Mutating a minibinder against a Lacibacter lipocalin family protein

The site on this lipocalin family protein from Lacibacter posed a problem of mixed chemistry. Aromatic and aliphatic side chains lay close to acidic groups and loop backbone, so a binder had to cover nonpolar surface without stranding polar atoms that would otherwise bond to water. All structures and changes in binding described here were computed, and none was measured.

Target sequence: MKKLLFCLFLLTAVFSCRKPQDTPALQNILTQGTWRISLLRNNGNNITYLYTGWQFTFNADKTMQVTDGVTTYNGTWTENPQGDTFELDISSTELELEYISKLWHNELLNPKQVLFHNDRNNPTQELQFTKL

Starting binder sequence, 94 residues: SEFERKLRAALEQAIAETKDPSRKATLERAKEIGMEGVKEAAESGDPTLKRNLEILLTQLLVFVEAYLETGDLLPVIAIGSAANKILALIEAAQ

Modelled complex:
């Protein structure tokens, strides 16, 4: 009886001491500074040139601002609790914004560079942001 | 200016290499608007307008260069869109 309760307590302590590896890294990375698209590849085609001069700001309240230097568009960004998906929802008919306003999978996260794919196992699209 | 010469040359080359009448018309319109945008950026006393025109003109050049490299429709659509934005800025300043 006492050995079983002690084992249960140790298991609870182990779970309490675990650091959640699902703590969202994007919240700590993307909310710092402004960002540019440094790569967008679509079905083997590099279409990064569409985003020349575009700047992205991601706010802690999950709002975002995107500008082409002239017009500012508003949207939202979402990361799942596991920290492995990233979704942009930007309300605009601009071609550049329609390409990226969707769900992405996190592939590489660094303080100055973040890379996403459209599909984890068979990606046909790659999206990379680089910090300005 | 070197930028103005580069933009003009790129658009003239793109027009000359394009046979499709609809694409050619888009490129010719973009050349006219782009050259007017360069003039307005150079002459404007409004630093915001100057900056915004310079951004859009740089994008226009990048899109023309992408068209020259690929021959794809997508850069032509982007050229037309950039031209529309440049024109809107010029007209709003009047």
């Amino acid at each position: 009886m006492k050995k079983l309760l002690f084992c249960l307590f140790l298991l609870t302590a182990v779970f309490s001491c675990r650091k959640p590896q699902d703590t969202p890294a994007l919240q700590n990375i993307l909310t710092q500074g402004t960002w540019r698209i440094s790569l967008l590849r679509n079905n083997g085609n590099n279409i990064t040139y569409l985003y020349t001069g575009w700047q992205f700001t991601f706010n802690a309240d999950k709002t975002m601002q995107v500008t082409d230097g002239v017009t500012t568009y508003n949207g939202t960004w979402t990361e799942n609790p596991q920290g492995d998906t990233f979704e942009l929802d930007i309300s605009s008919t601009e071609l550049e914004l329609e390409y990226i306003s969707k769900l992405w999978h996190n592939e590489l996260l660094n303080p100055k560079q973040v890379l996403f794919h459209n599909d984890r196992n068979n990606p046909t699209q790659e999206l990379q942001f680089t910090k300005l | 200016s070197e930028f103005e010469r580069k933009l003009r040359a790129a658009l003239e080359q793109a027009i000359a290499e394009t046979k499709d009448p609809s694409r050619k018309a888009t490129l010719e319109r973009a050349k006219e608007i782009g050259m007017e945008g360069v003039k307005e950026a150079a002459e404007s006393g409004d630093p915001t307008l100057k900056r915004n025109l310079e951004i859009l003109l740089t994008q226009l050049l990048v899109f023309v260069e992408a068209y020259l490299e690929t021959g794809d429709l997508l850069p032509v659509i982007a050229i037309g869109s950039a031209a529309n934005k440049i024109l809107a800025l010029i007209e709003a300043a009047q």

The starting binder met the target through helices 3 and 4. On helix 3, N52 and L56 lay against target V70, and I55 against target G69. Binder Q59 touched target T52 and hydrogen-bonded to its backbone. Binder V62, F63, A66 and P75 gathered around target Y49, with V62 also reaching T52 and F63 reaching L50. On helix 4, L74 touched target I47, and K85 formed salt bridges with target D68 and E94. Each trial mutated the current lead, meaning the best design so far, and was compared with it. Mutated positions always belong to the binder.

Trial 1. Q59→M with P75→A scored far below the starting design. The variant could not be placed on the target with confidence, so its contacts were unknown. A methionine side chain cannot reproduce the amide's hydrogen bond to the backbone of target T52, and alanine lacks the ring that had rested against target Y49. Either loss could have been responsible.

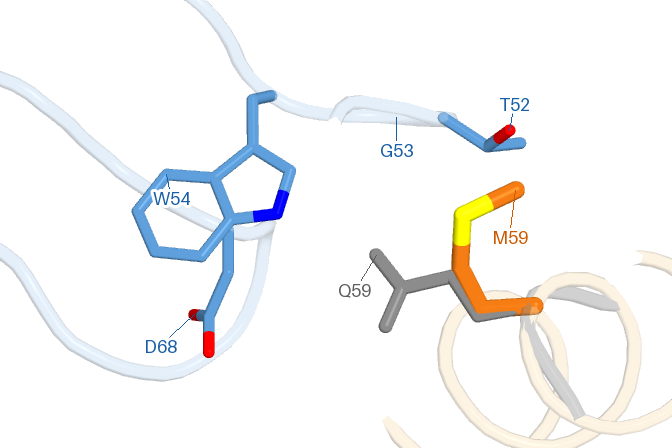
Q59→M overlaid on the earlier design's pose near target T52, G53, W54 and D68, with the old side chain gray, the new one orange and target residues blue. Each close-up shows one of several predicted models, with close polar atoms joined by dashes; only those that persist from model to model count as bonds in the text.

Trial 2. A66→G was predicted to diminish binding sharply. The alanine methyl on helix 3 had lain against target Y49, which glycine only grazed. Binder L74 also traded target I47 for L50 and L95. Removing the methyl probably left the tyrosine less well covered, and the flexibility of glycine may have loosened the helix.

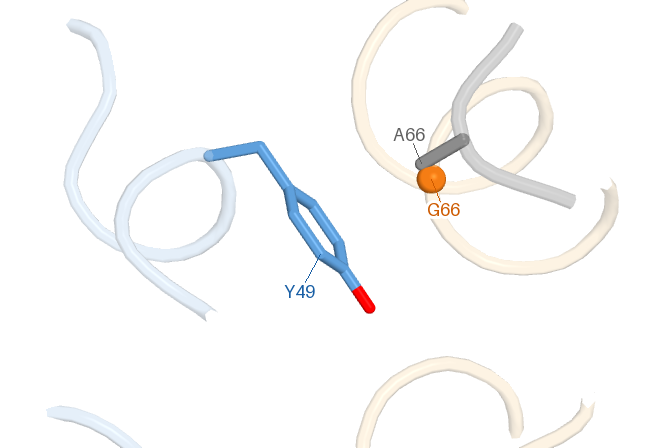
A66→G beside target Y49.

Trial 3. T26→I with A66→V ranked higher, and this variant became the current lead. Position 26, on helix 2, had no lasting target contact with either side chain. V66 kept the contact with target Y49, while binder V62 largely withdrew from target T52. Valine may have covered the tyrosine more fully, in keeping with the glycine result, but isoleucine could have acted through the binder's own fold. Neither was tested alone, and both were carried forward.

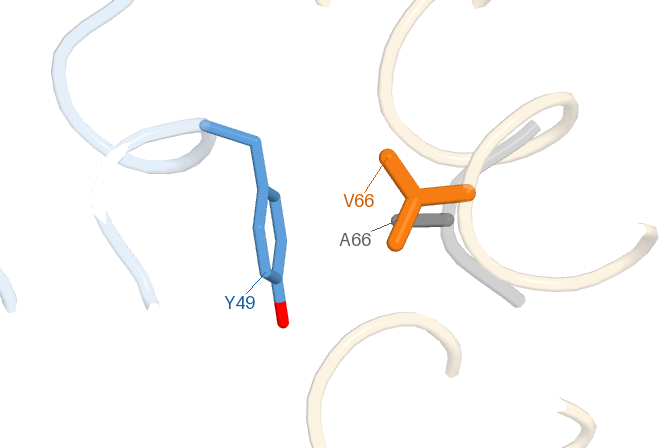
A66→V next to target Y49.

Trial 4. K85→R was computed to be strongly unfavorable. In the current lead, this helix 4 lysine formed a salt bridge with target E94, whereas arginine paired with D68, E94 and E96. The contacts did not explain the drop, but they showed that a wider set of modelled salt bridges was no guarantee of a better design.

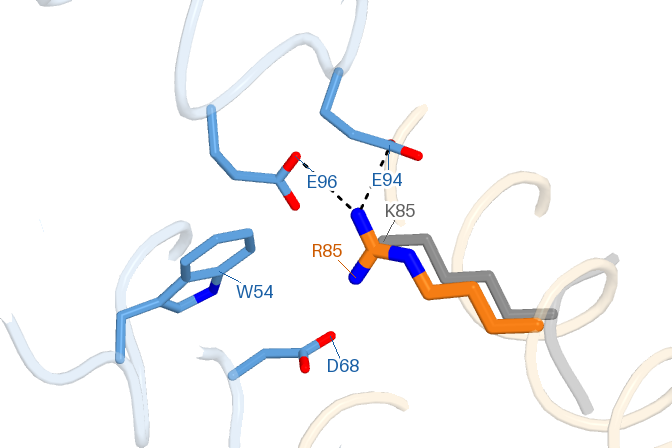
K85→R among target W54, D68, E94 and E96.

Trial 5. Q59→Y ranked far lower than the current lead. Glutamine had hydrogen-bonded to the backbone of target T52, and the tyrosine variant yielded no reliable binding arrangement. A rigid aromatic ring may have been unable to fit beside this loop while bringing its hydroxyl to a suitable partner.

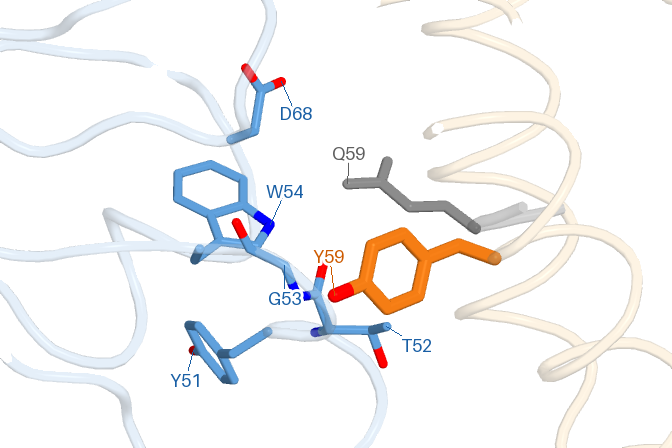
Q59→Y superimposed on the earlier design's pose, with target Y51, T52, G53, W54 and D68.

Trial 6. I55→A was expected to hurt binding severely. Isoleucine had covered target G69 and V70, and alanine kept no stable contact with the target. A hydrogen bond from binder R51 to the G69 backbone, present in the current lead, disappeared too. Because glycine has no side chain, the binder probably had to supply the nonpolar bulk at this loop, and a methyl was too short.

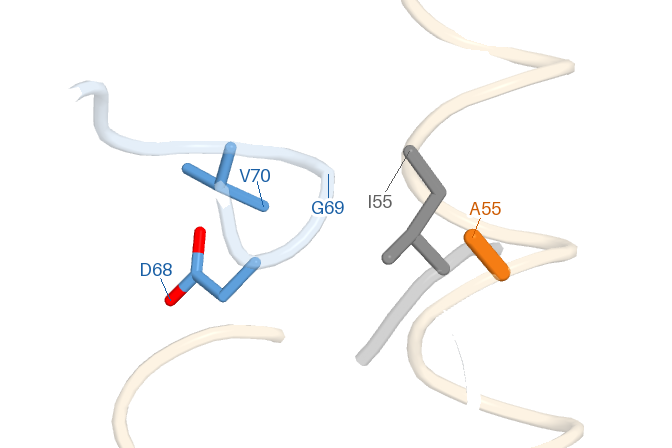
I55→A facing target D68, G69 and V70.

Trial 7. V66→I together with K85→I scored far below the current lead. The position of the bound variant was too uncertain to assign contacts. One mutation enlarged the side chain against target Y49, and the other replaced the salt bridge partner of target E94 with a hydrocarbon. Crowding and an unpaired acid were both plausible causes, so the trial set no firm size limit at position 66.

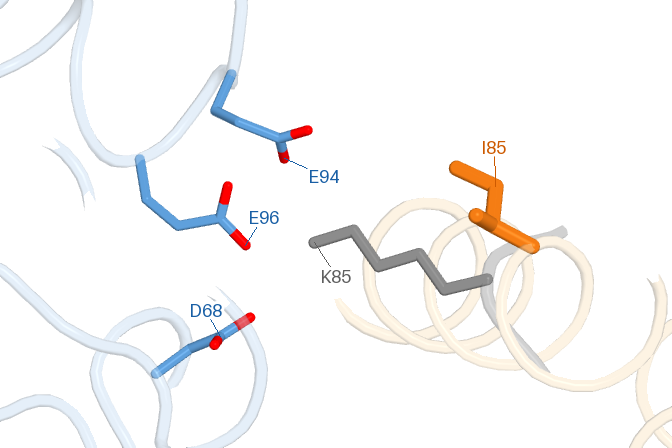
K85→I laid over the earlier design's pose, near target D68, E94 and E96.

Trial 8. The pair V62→S and P75→Y was computed to be highly unfavorable. V62 had only brushed target Y49 and T52, while P75 had sat directly against Y49. No dependable complex emerged for the variant. Tyrosine may have been too large for the space that proline occupied, although a polar serine on helix 3 could also have disturbed the binder's own packing.

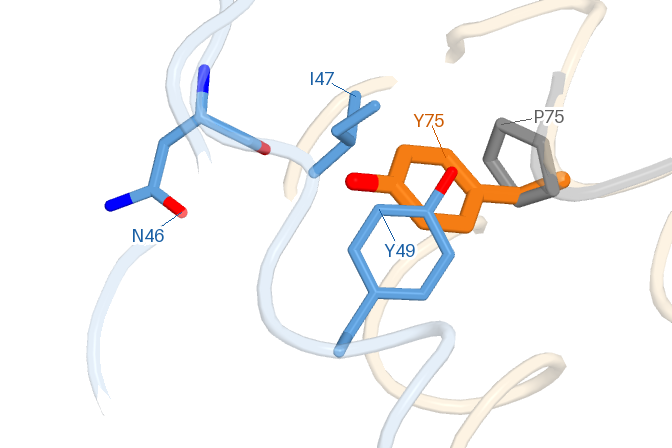
P75→Y shown on the earlier design's pose, with target N46, I47 and Y49.

Trial 9. F63→M with P75→F was predicted to diminish binding greatly. The F63 ring had covered target Y49 and L50, with P75 also against Y49, and the variant's placement was uncertain. Both new residues were hydrophobic, which suggested that this patch needed a particular shape as well as nonpolar character. Proline had been replaced only alongside other mutations, so its own importance remained unresolved.

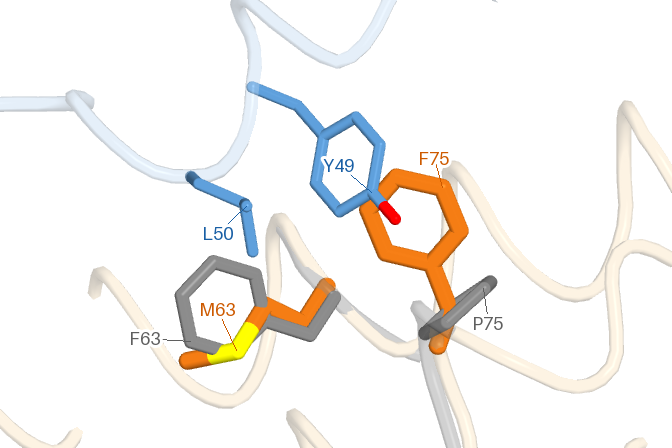
F63→M and P75→F overlaid on the earlier design's pose, beside target Y49 and L50.

Trial 10. N52→D combined with Q59→A ranked much lower. Binder N52 had touched target V70 and binder Q59 had bonded to the backbone of target T52, but no trustworthy contacts could be assigned to their replacements. Aspartate brought negative charge toward a nonpolar residue on a loop already carrying target D68, and alanine removed a hydrogen-bonding side chain. Their effects could not be separated.

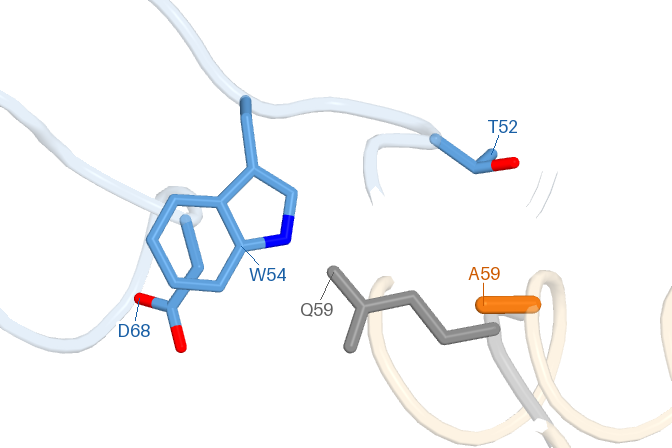
Q59→A placed on the earlier design's pose, with target T52, W54 and D68.

Trial 11. L56→F scored below the current lead. Phenylalanine lay against target V70 as leucine had, but binder F63 lost its contact with target L50. The ring gained no new partner, and accommodating it may have shifted helix 3 at the expense of packing farther along.

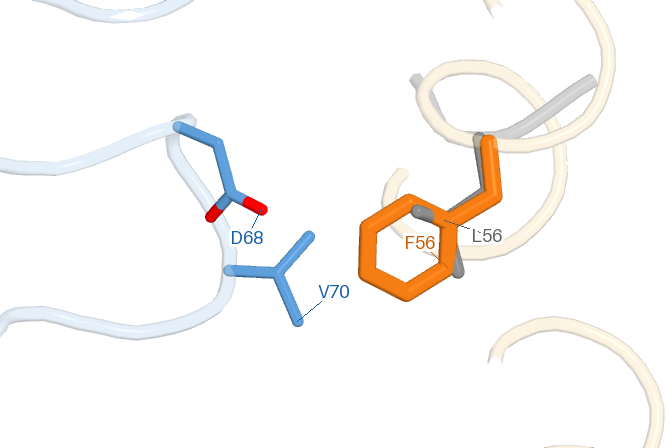
L56→F near target D68 and V70.

Trial 12. R51→Q was expected to hurt binding. The helix 3 arginine had hydrogen-bonded to the backbone of target G69, whereas glutamine made no persistent target contact. Binder I55 also lost target V70, which binder L89 now touched. Glutamine can donate hydrogen bonds, but it is shorter and uncharged, and it probably could not hold the loop from this position.

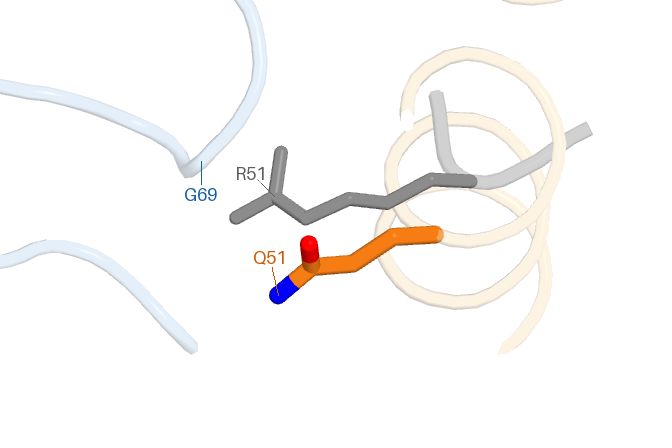
R51→Q opposite target G69.

Trial 13. F63→Y ranked lower than the current lead. Tyrosine preserved the contacts with target Y49 and L50 and added a hydrogen bond to the L50 backbone, so the contacts alone did not account for the result. One possibility was that stripping water from the hydroxyl cost more than the new bond returned.

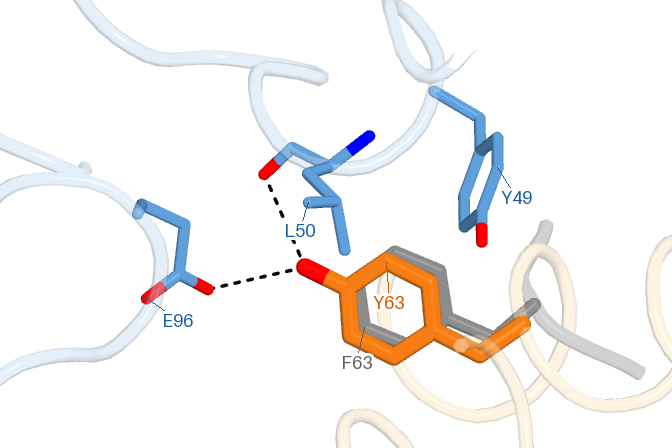
F63→Y with target Y49, L50 and E96.

Trial 14. I55→L was computed to be unfavorable. Leucine still touched target G69 but no longer met V70. The two side chains have the same atoms and branch at different points, so shape was the likely cause. Together with the larger penalty for alanine, this suggested that position 55 worked best when it spanned both loop residues.

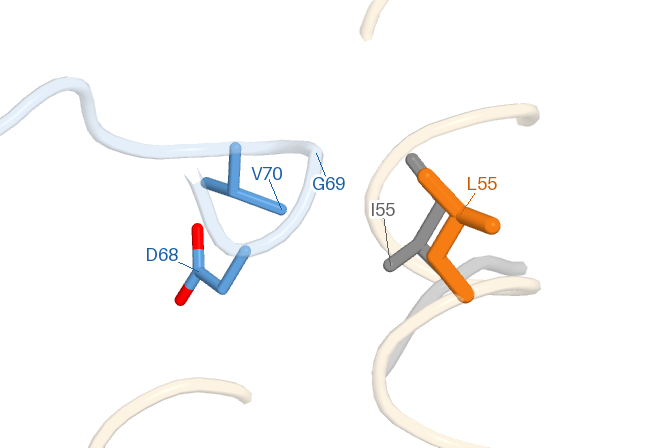
I55→L alongside target D68, G69 and V70.

Trial 15. R51→G was predicted to diminish binding. The hydrogen bond to the backbone of target G69 was lost, glycine had no regular target contact, and binder P75 came away from target Y49. Glycine may also have weakened the helix, but the loss it shared with glutamine pointed to the reach of arginine toward G69.

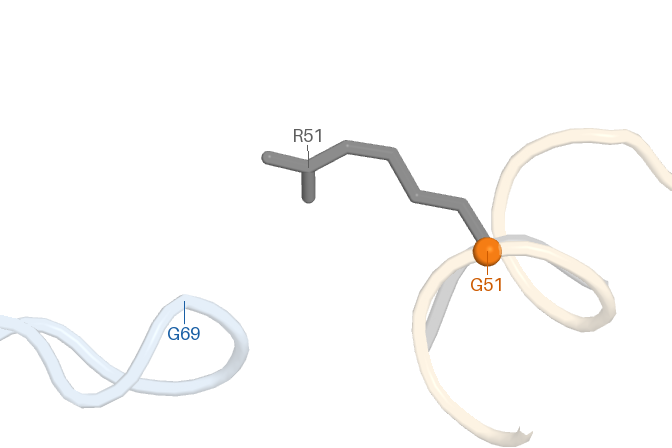
R51→G across from target G69.

Trial 16. L56→Y was predicted to boost binding, and it was carried forward in the new lead. Tyrosine kept leucine's contact with target V70, extended onto target D68 and hydrogen-bonded to it. Binder K85 gained a salt bridge with target E96, while binder P75 lost its contact with Y49. Phenylalanine had ranked lower here on the same background, so the benefit was traceable to the hydroxyl. It probably gave the aspartate a polar partner that a bare ring could not offer.

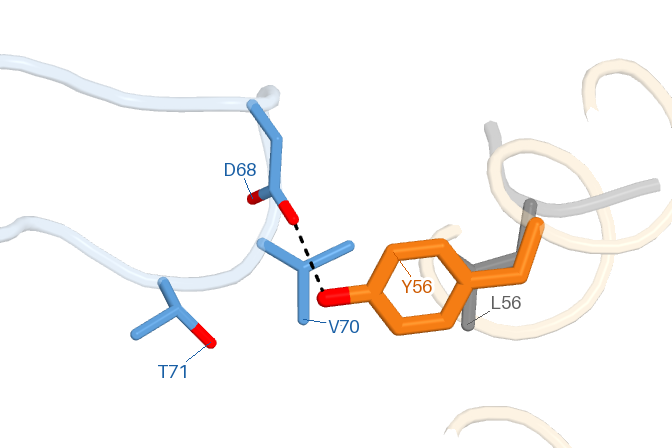
L56→Y with target D68, V70 and T71.

Trial 17. Q59→R scored about level with the current lead and was not retained. Arginine gave up the bond to the backbone of target T52 and bonded to the L50 backbone instead. It also lay against target W54 and formed salt bridges with D68 and E96. These contacts may simply have offset the lost bond and the cost of burying a charge. Unlike tyrosine in the earlier lead, this flexible polar side chain was tolerated.

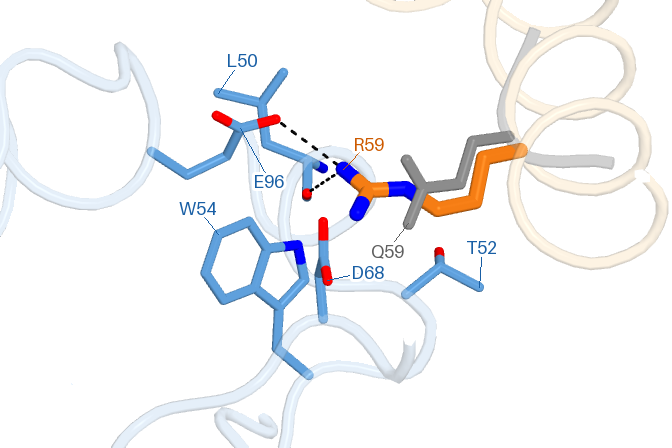
Q59→R among target L50, T52, W54, D68 and E96.

Trial 18. A78→I with K85→L was expected to hurt binding badly. On helix 4, A78 had been in marginal contact with target L50 and L95, and K85 had paired with target E94 and E96. The variant had no well-defined bound position. As in trial 7, a hydrocarbon at position 85 removed the counter-charge for the target's acids, but crowding by the larger residue at 78 could not be excluded.

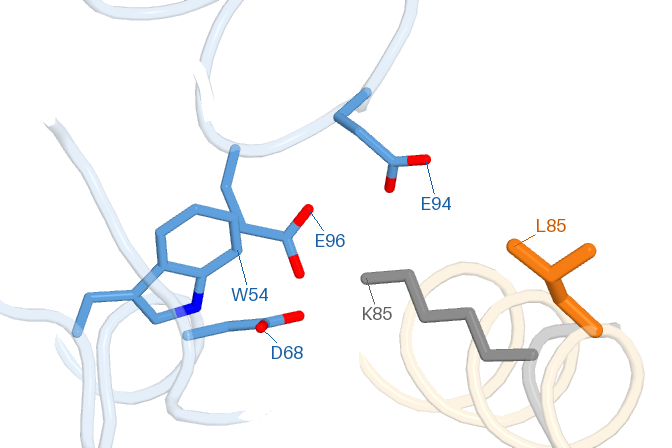
K85→L superimposed on the earlier design's pose, near target W54, D68, E94 and E96.

Trial 19. A82→Q scored above the current lead and was kept. Neither side chain at this helix 4 position held a steady contact with the target. Elsewhere, binder Y56 gained a hydrogen bond to target T71, binder Q59 gained one to the backbone of target D68, and binder P75 returned to target Y49. The effect appeared to be indirect, perhaps a small adjustment in how helices 3 and 4 sat together.

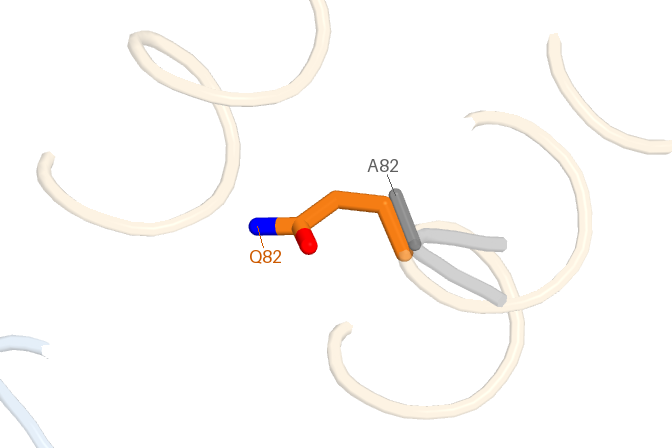
A82→Q, with no target residue close enough to be drawn.

The best design overall came from trial 19 and carried T26→I, L56→Y, A66→V and A82→Q. It ranked far higher than the starting design, and its interface was predicted with confidence.

Final binder sequence: SEFERKLRAALEQAIAETKDPSRKAILERAKEIGMEGVKEAAESGDPTLKRNLEIYLTQLLVFVEVYLETGDLLPVIAIGSQANKILALIEAAQ

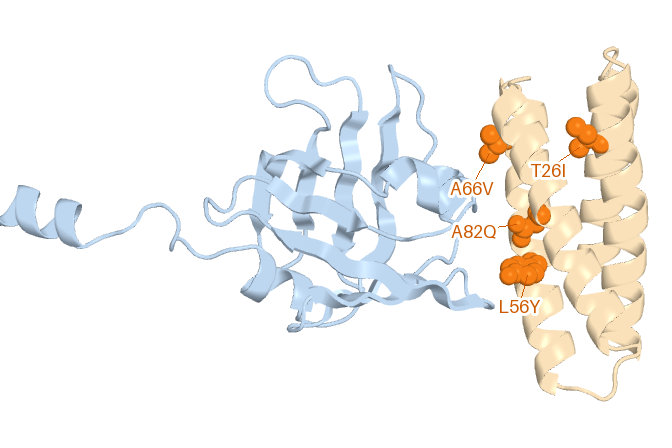
The whole final complex, with the target pale blue, the binder pale orange and the side chains that differ from the start shown as orange spheres.

The predictions favored a binder that matched each part of the site separately. At the target loop from D68 to V70 and the adjoining T71, they favored a long hydrogen-bond donor at binder position 51, the branched shape of isoleucine at 55, and a tyrosine at 56 that combined nonpolar contact with hydrogen bonding. Position 59 suited a flexible polar side chain able to reach target backbone, with glutamine and arginine performing comparably. Around target Y49 and L50, the preferred surface was nonpolar, with phenylalanine at 63 and a small aliphatic residue at 66. Binder N52, L74 and P75 completed the interface, although none was tested alone. Lysine was the best residue tried at 85, facing target D68, E94 and E96, and glutamine at 82 was favored without a direct contact.

The predictions argued against shortening R51 or I55, and against leucine at 55, phenylalanine at 56, tyrosine at 59 or 63, glycine at 66 and arginine at 85. Hydrophobic residues at 85 and replacements of P75 were also suspect, on the weaker evidence of paired mutations. Added hydrogen bonds and salt bridges did not reliably raise predicted binding, and were favored only in some positions.